Substitutions in a minibinder against an ArsR family transcriptional regulator

Let us begin with the surface that the binder covered in the models. On our target, an ArsR family transcriptional regulator from Gammaproteobacteria, it took in a helical face near the N-terminus, a neighboring helix end and loop, and a positively charged loop near the C-terminus. Every structure and binding effect I describe was computed, and none was measured.

Here is the target: MAIDKVMSEHQRLSILLALGAMNGYQTNDSMLQSACAAYGHTMSNDRVLSHLAWLKEQGLVSLESNGAYTMATLSGRGQDVSNGMATCPGVKKPRAK

And here is the starting minibinder, 63 residues long: SRDALIKAIAARIQSGEYNFMGDVYALRRSGAWKEIIAEAKKKYPDDPDAQDNFSEYEVVLKQ

Predicted structure:
């Protein structure tokens, strides 16, 4: 198992968890970068944006960009993946209960 | 303590705290992560989610 795969799966989970902790389940890419660092995942902004694009393609977040920043909103399925009620290959499975 | 770390790496999210990289750093600082992971595998023999977690720690720590 490649270290990049393990790290990417955990980084994606930390993004979903960070969104779930926000009022309204949404925030911008810069705030997500800071919030994930609090979970122990320091990422470049480019890495955060790359994960957000990937998560959008899986239906776990929705994105709105205005050229200055990207706003991400956690979907219902994204919340279910973040709490272990659903699974998504490429996102670390949390240990629910 | 060593037992507390083993419990954390087996079930971090169940404990209400997610800190994968913090646990990686604690394992590396211990100077004995191979022994700790081996002990953890013995303590959770019928827990496939915990075994998967231990494997992920091994992948990262073998750097």
């Amino acid at each position: 198992m490649a270290i990049d795969k393990v790290m990417s799966e955990h980084q994606r989970l930390s993004i979903l968890l960070a969104l779930g902790a926000m009022n309204g389940y949404q925030t911008n890419d810069s705030m997500l970068q800071s919030a994930c660092a609090a979970y122990g995942h320091t990422m470049s902004n480019d890495r955060v944006l790359s994960h957000l694009a990937w998560l959008k393609e899986q239906g776990l977040v929705s994105l709105e960009s205005n050229g200055a920043y990207t706003m991400a909103t956690l979907s219902g399925r994204g919340q279910d993946v973040s709490n272990g009620m659903a699974t998504c290959p490429g996102v670390k499975k949390p240990r629910a209960k | 303590s060593r037992d507390a770390l083993i419990k954390a790496i087996a079930a971090r999210i169940q404990s209400g705290e997610y800190n994968f990289m913090g646990d990686v750093y604690a394992l590396r600082r211990s100077g004995a992560w191979k022994e700790i992971i081996a002990e953890a595998k013995k303590k959770y023999p019928d827990d496939p989610d915990a075994q998967d977690n231990f494997s992920e720690y091994e992948v990262v720590l073998k750097q």

The starting design could not be placed on the target with any certainty. Each variant was compared with the best design up to that point, which I will call the parent.

1. Together, Q14K and F20A were predicted to make the binder less potent at binding the target. One added a positive charge to the binder's first helix, and the other removed an aromatic ring from its second. Neither parent nor variant docked reliably, so contacts could not explain the result or divide the blame.

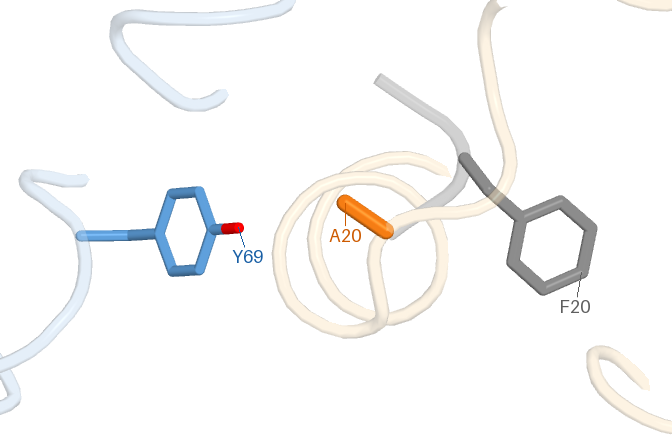
F20A near target Tyr69, with the old binder laid onto the new pose, the old side chain gray, the new one orange and target residues blue. Here and below, any dashes link polar atoms that lie close in one sampled model; the description keeps to bonds found in a majority of the models.

2. The computed verdict on N53S was greatly improved binding. The binder now had a credible position on the target, yet Ser53, in its fourth helix, made no consistent contact there. The smaller side chain may have acted indirectly, but the contacts offered no explanation. This variant became the parent.

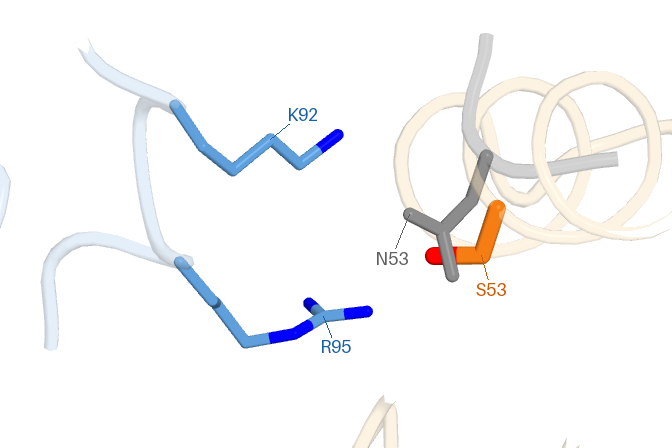
N53S, with target Lys92 and Arg95.

3. Following F20V and V60I, the complex was predicted to be far less stable. In the parent, binder Phe20 rested against target His10, while Val60, in the fourth helix, only grazed target Ile3, Val6 and Met7. The variant had no dependable binding mode. Losing the ring against the histidine was a plausible cause, although the paired substitutions left that open.

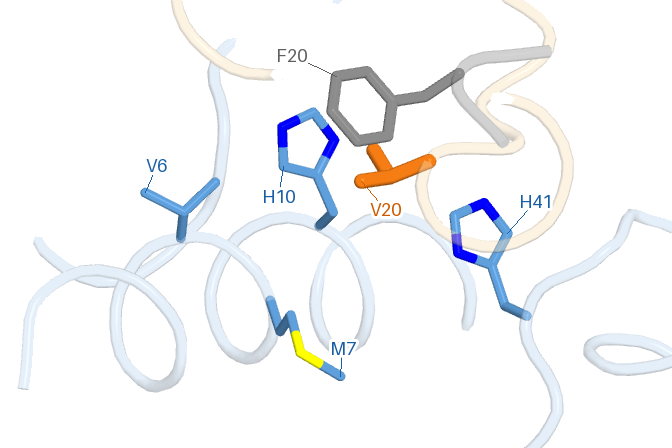
F20V, with target Val6, Met7, His10 and His41.

4. It seemed that D52E, placed in the parent, was favorable to predicted binding. Asp52, in the binder's fourth helix, formed a salt bridge with target Lys92, and so did Glu52. Glutamate carries the same charge one methylene farther out, so it may have met the lysine with less strain. D52E was carried forward alongside N53S.

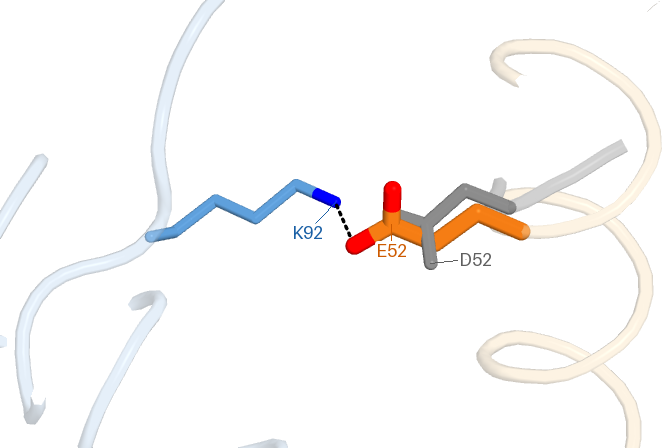
D52E, with target Lys92.

5. Benchmarked against the parent, the V59I variant ranked about equally for predicted binding. Val59, in the binder's fourth helix, lay against target Met1, Ile3 and Val6. Isoleucine traded Met1 for Ala2, and binder Tyr18 gained a hydrogen bond to the backbone of target His10. This nonpolar patch apparently tolerated an extra carbon without rewarding it, and valine stayed.

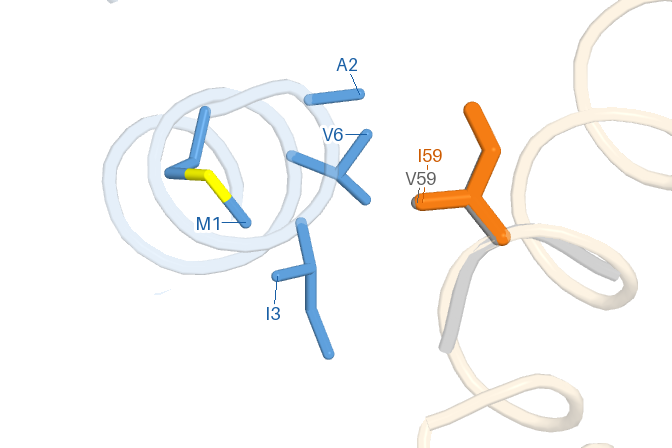
V59I, with target Met1, Ala2, Ile3 and Val6.

6. D49Q was expected to render the binder less potent than its parent. Asp49, in the binder's fourth helix, made a salt bridge with target Arg95. Glutamine still lay along that arginine and hydrogen bonded to it, but a neutral amide probably could not make up for the lost charge pairing.

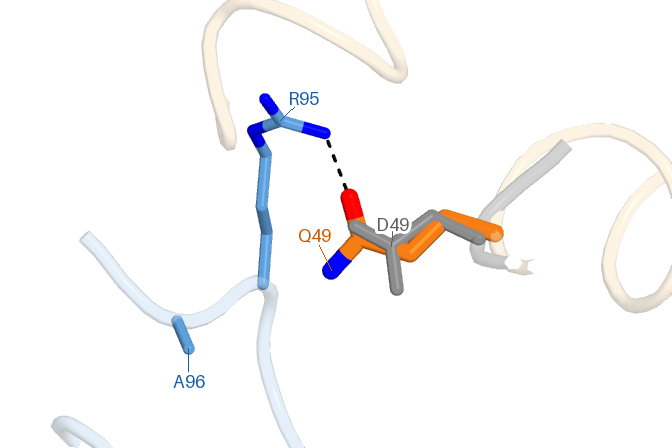
D49Q, with target Arg95 and Ala96.

7. For E56V, the modelled verdict was sharply reduced binding. From the binder's fourth helix, Glu56 had touched target Met1 and Val6, hydrogen bonded to His10 and formed a salt bridge with Lys92. Valine could make neither polar interaction, and the variant found no convincing placement. Those bonds apparently outweighed any repulsion from the target's nearby Glu9.

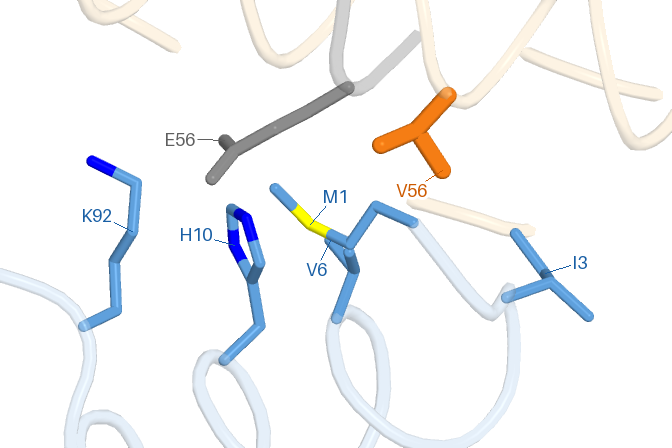
E56V, with target Met1, Ile3, Val6, His10 and Lys92.

8. After Y18L, the modelled complex was much less stable. Tyr18 had reached from a binder loop to hydrogen bond with target His10 and His41, while nestling against His10, Leu13, Leu17 and Tyr39. With leucine, the binder's position became uncertain. Leucine is hydrophobic too, but it lacks the ring and hydroxyl that presumably suited this partly polar site.

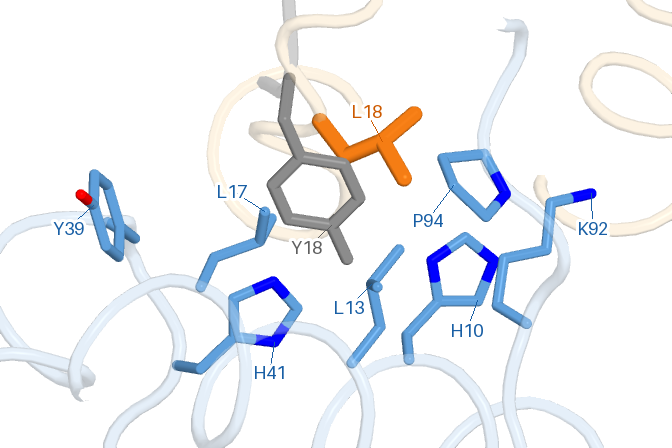
Y18L, with target residues including His10, Leu13, Leu17, Tyr39 and His41.

9. Y18M appeared strongly unfavorable to computed binding. Again, no trustworthy arrangement replaced the tyrosine's network of contacts. Methionine can bend to fit a nonpolar surface, but flexibility seemed a poor substitute for a flat ring and hydrogen bonds to the target's histidines.

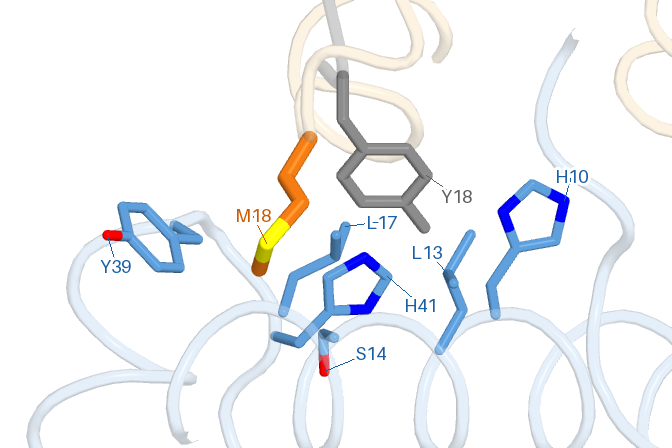
Y18M, with target His10, Leu13, Ser14, Leu17, Tyr39 and His41.

10. Set against the parent, the V59F variant ranked far lower for predicted binding. Phenylalanine kept valine's partners and added target Ala2. Binder Ile13 and Ser53 also gained contacts with target Arg95, as did binder Val60 with target Ile3. However, binder Tyr18 lost its packing against target Tyr39, and binder Glu56 its packing against target Lys92. The bulky ring may have shifted the binder, creating new contacts at the expense of better ones.

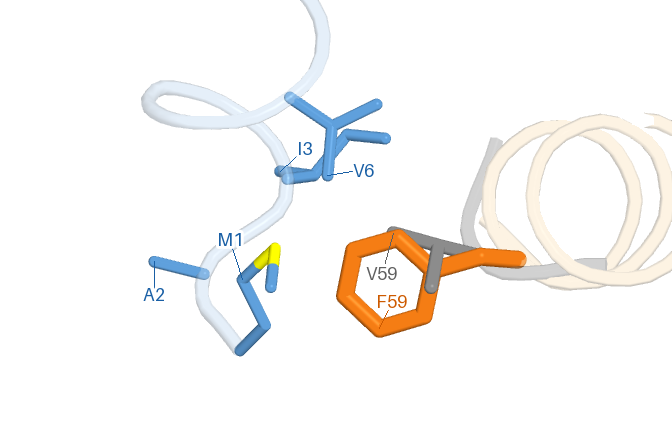
V59F, with target Met1, Ala2, Ile3 and Val6.

11. D49Y and S53N together were predicted to render the binder more potent. Binder Tyr49 gave up the aspartate's salt bridge to target Arg95 and instead lay across Lys92, Pro94 and Arg95, while the binder's restored Asn53 just brushed Lys92. An aromatic ring can sit well on proline and on the hydrocarbon stems of lysine and arginine, which might explain the gain, but D49Y was never tested alone. This variant became the parent, retaining Glu52.

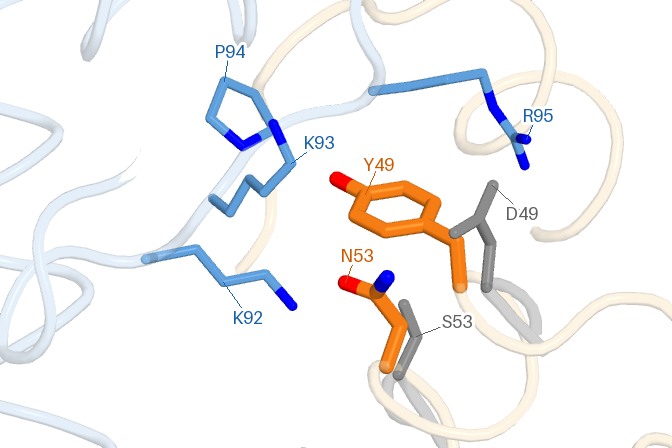
D49Y and S53N, with target Lys92, Lys93, Pro94 and Arg95.

12. The verdict on Y18D with V59R was much weaker predicted binding. Binder Asp18 still hydrogen bonded to target His10 and His41 but no longer reached Leu17 or Tyr39. Binder Arg59 kept target Val6 and lost Ile3. Nearby contacts rearranged too: binder Glu17 met target Tyr39, for example, and binder Met21 left target Gly40. Both substitutions put charge beside nonpolar surface, so either could have been costly.

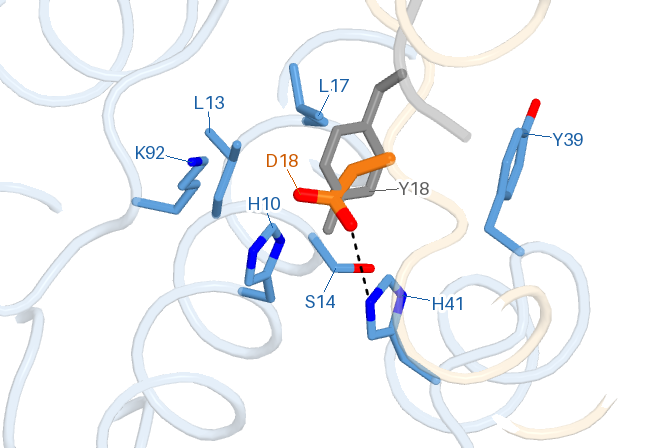
Y18D, with target residues including His10, Leu13, Leu17, Tyr39 and His41.

13. Following Y18L, this time in the parent carrying Tyr49, the complex was computed to be far less stable. The binder could still be placed, but Leu18 had lost the tyrosine's contacts and only skimmed target Lys92. Binder Phe20 picked up target Val6, and binder Tyr49 gained hydrogen bonds to the target backbone at Lys93 and Arg95. These evidently did not compensate for the vacated site.

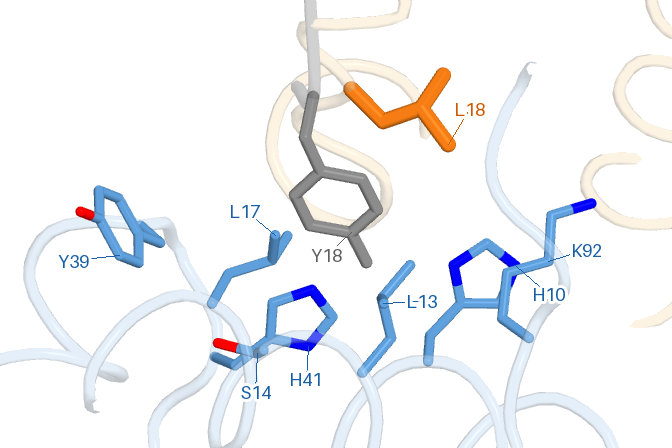
Y18L, with target residues including His10, Leu13, Tyr39, His41 and Lys92.

14. It seemed that F20M was highly unfavorable to modelled binding. Methionine leaned on target His10 just as binder Phe20 had, so the list of partners did not explain the drop. Perhaps a rigid aromatic face fitted the histidine ring better than a flexible chain could.

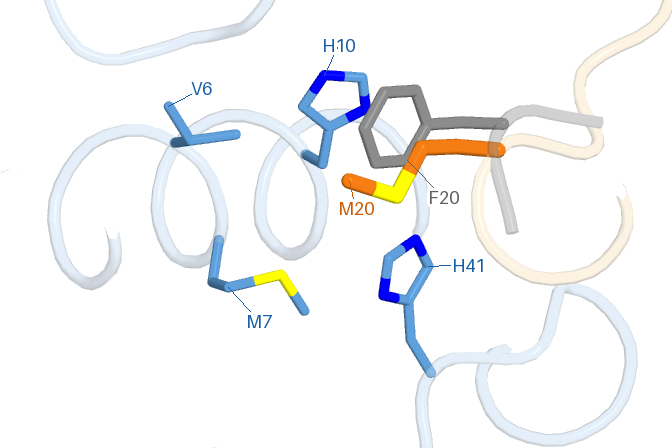
F20M, with target Val6, Met7, His10 and His41.

15. Compared with the parent, the variant carrying V59A and V60A ranked far lower for expected binding. Binder Val59 had covered target Ile3 and Val6, with Val60 at the fringe of that patch. Trimming both left no well-defined complex, probably because too little nonpolar surface remained. The share of each substitution was unresolved.

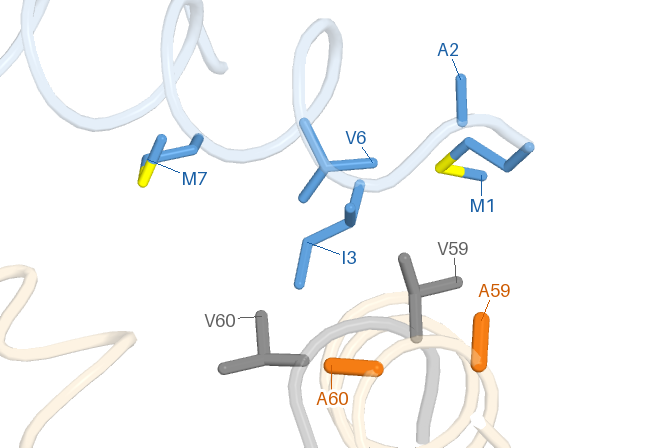
V59A and V60A, with target Met1, Ala2, Ile3, Val6 and Met7.

16. D47Y was predicted to leave the binder much less potent. Asp47, in a binder loop, had formed a salt bridge with target Arg95, and with tyrosine there the docking became unreliable. The same exchange had been part of an improvement at binder position 49. With that aspartate gone, the arginine may have depended on Asp47 as its acidic partner.

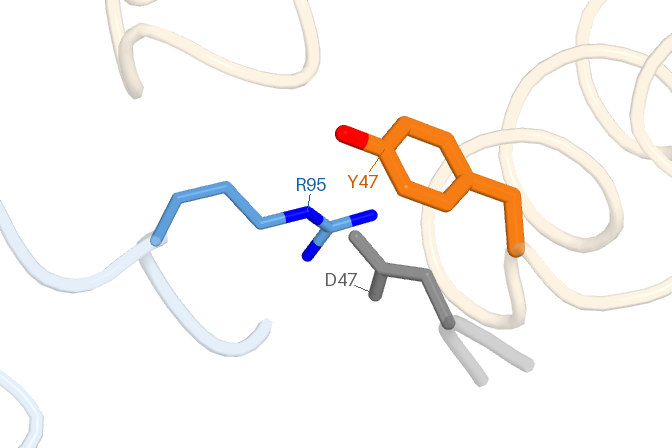
D47Y, with target Arg95.

17. The computed verdict on F20L was greatly reduced binding. Binder Leu20 kept target His10 and added His41, and binder Tyr49 gained hydrogen bonds to the target backbone at Lys93 and Arg95. But binder Tyr18 lost its packing against target Leu17 and Tyr39, and binder Met21 came away from target His41. The branched side chain may have disturbed its neighbors while failing to replace the ring.

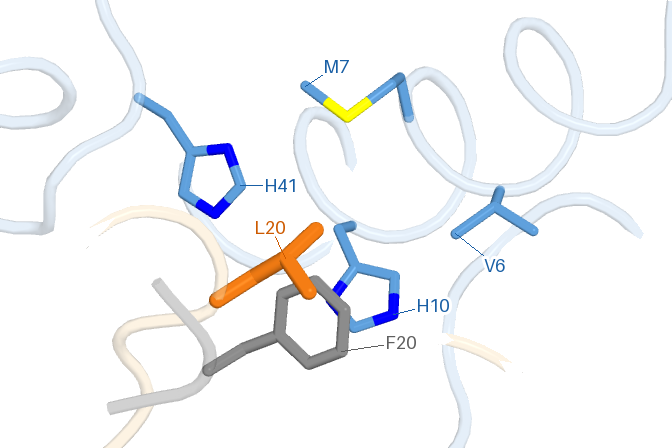
F20L, with target Val6, Met7, His10 and His41.

The best design overall was variant 11, which ranked far above the start for predicted binding and had a confidently modelled interface. Because position 53 had returned to asparagine, it differed from the start only by D49Y and D52E.

Here is its sequence: SRDALIKAIAARIQSGEYNFMGDVYALRRSGAWKEIIAEAKKKYPDDPYAQENFSEYEVVLKQ

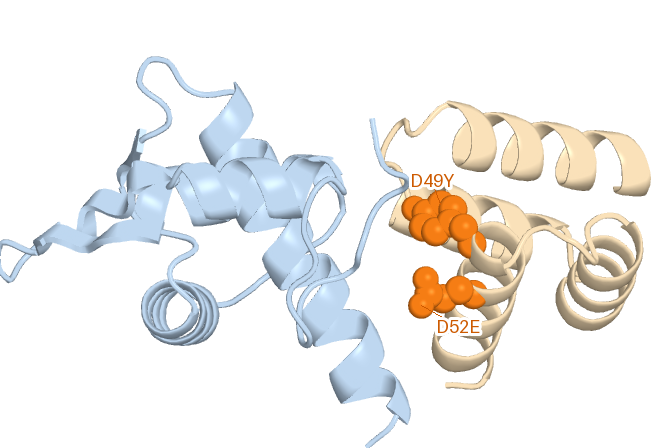
The whole final complex, with the target pale blue, the binder pale orange and the side chains changed by D49Y and D52E as orange spheres.

So what does this target want from a binder? Around target His10 and His41, the predictions favored tyrosine at binder position 18, combining hydrogen bonds with nonpolar packing, and phenylalanine at 20. Binder Met21 also sat there, though it was never varied. Against target Ile3 and Val6, they favored a medium-sized branched hydrophobe at 59, either valine or isoleucine.

Along the target's basic loop, they favored acidic binder residues: Asp47 for target Arg95, and Glu52 and Glu56 for target Lys92, with Glu56 also bonding to target His10. Tyrosine at 49, tested only alongside Asn53, added packing across that loop. The changes to avoid, by these predictions, were aliphatic replacements for the rings at 18 and 20, loss of the acids at 47 and 56, glutamine at 49, and a bulky ring at 59.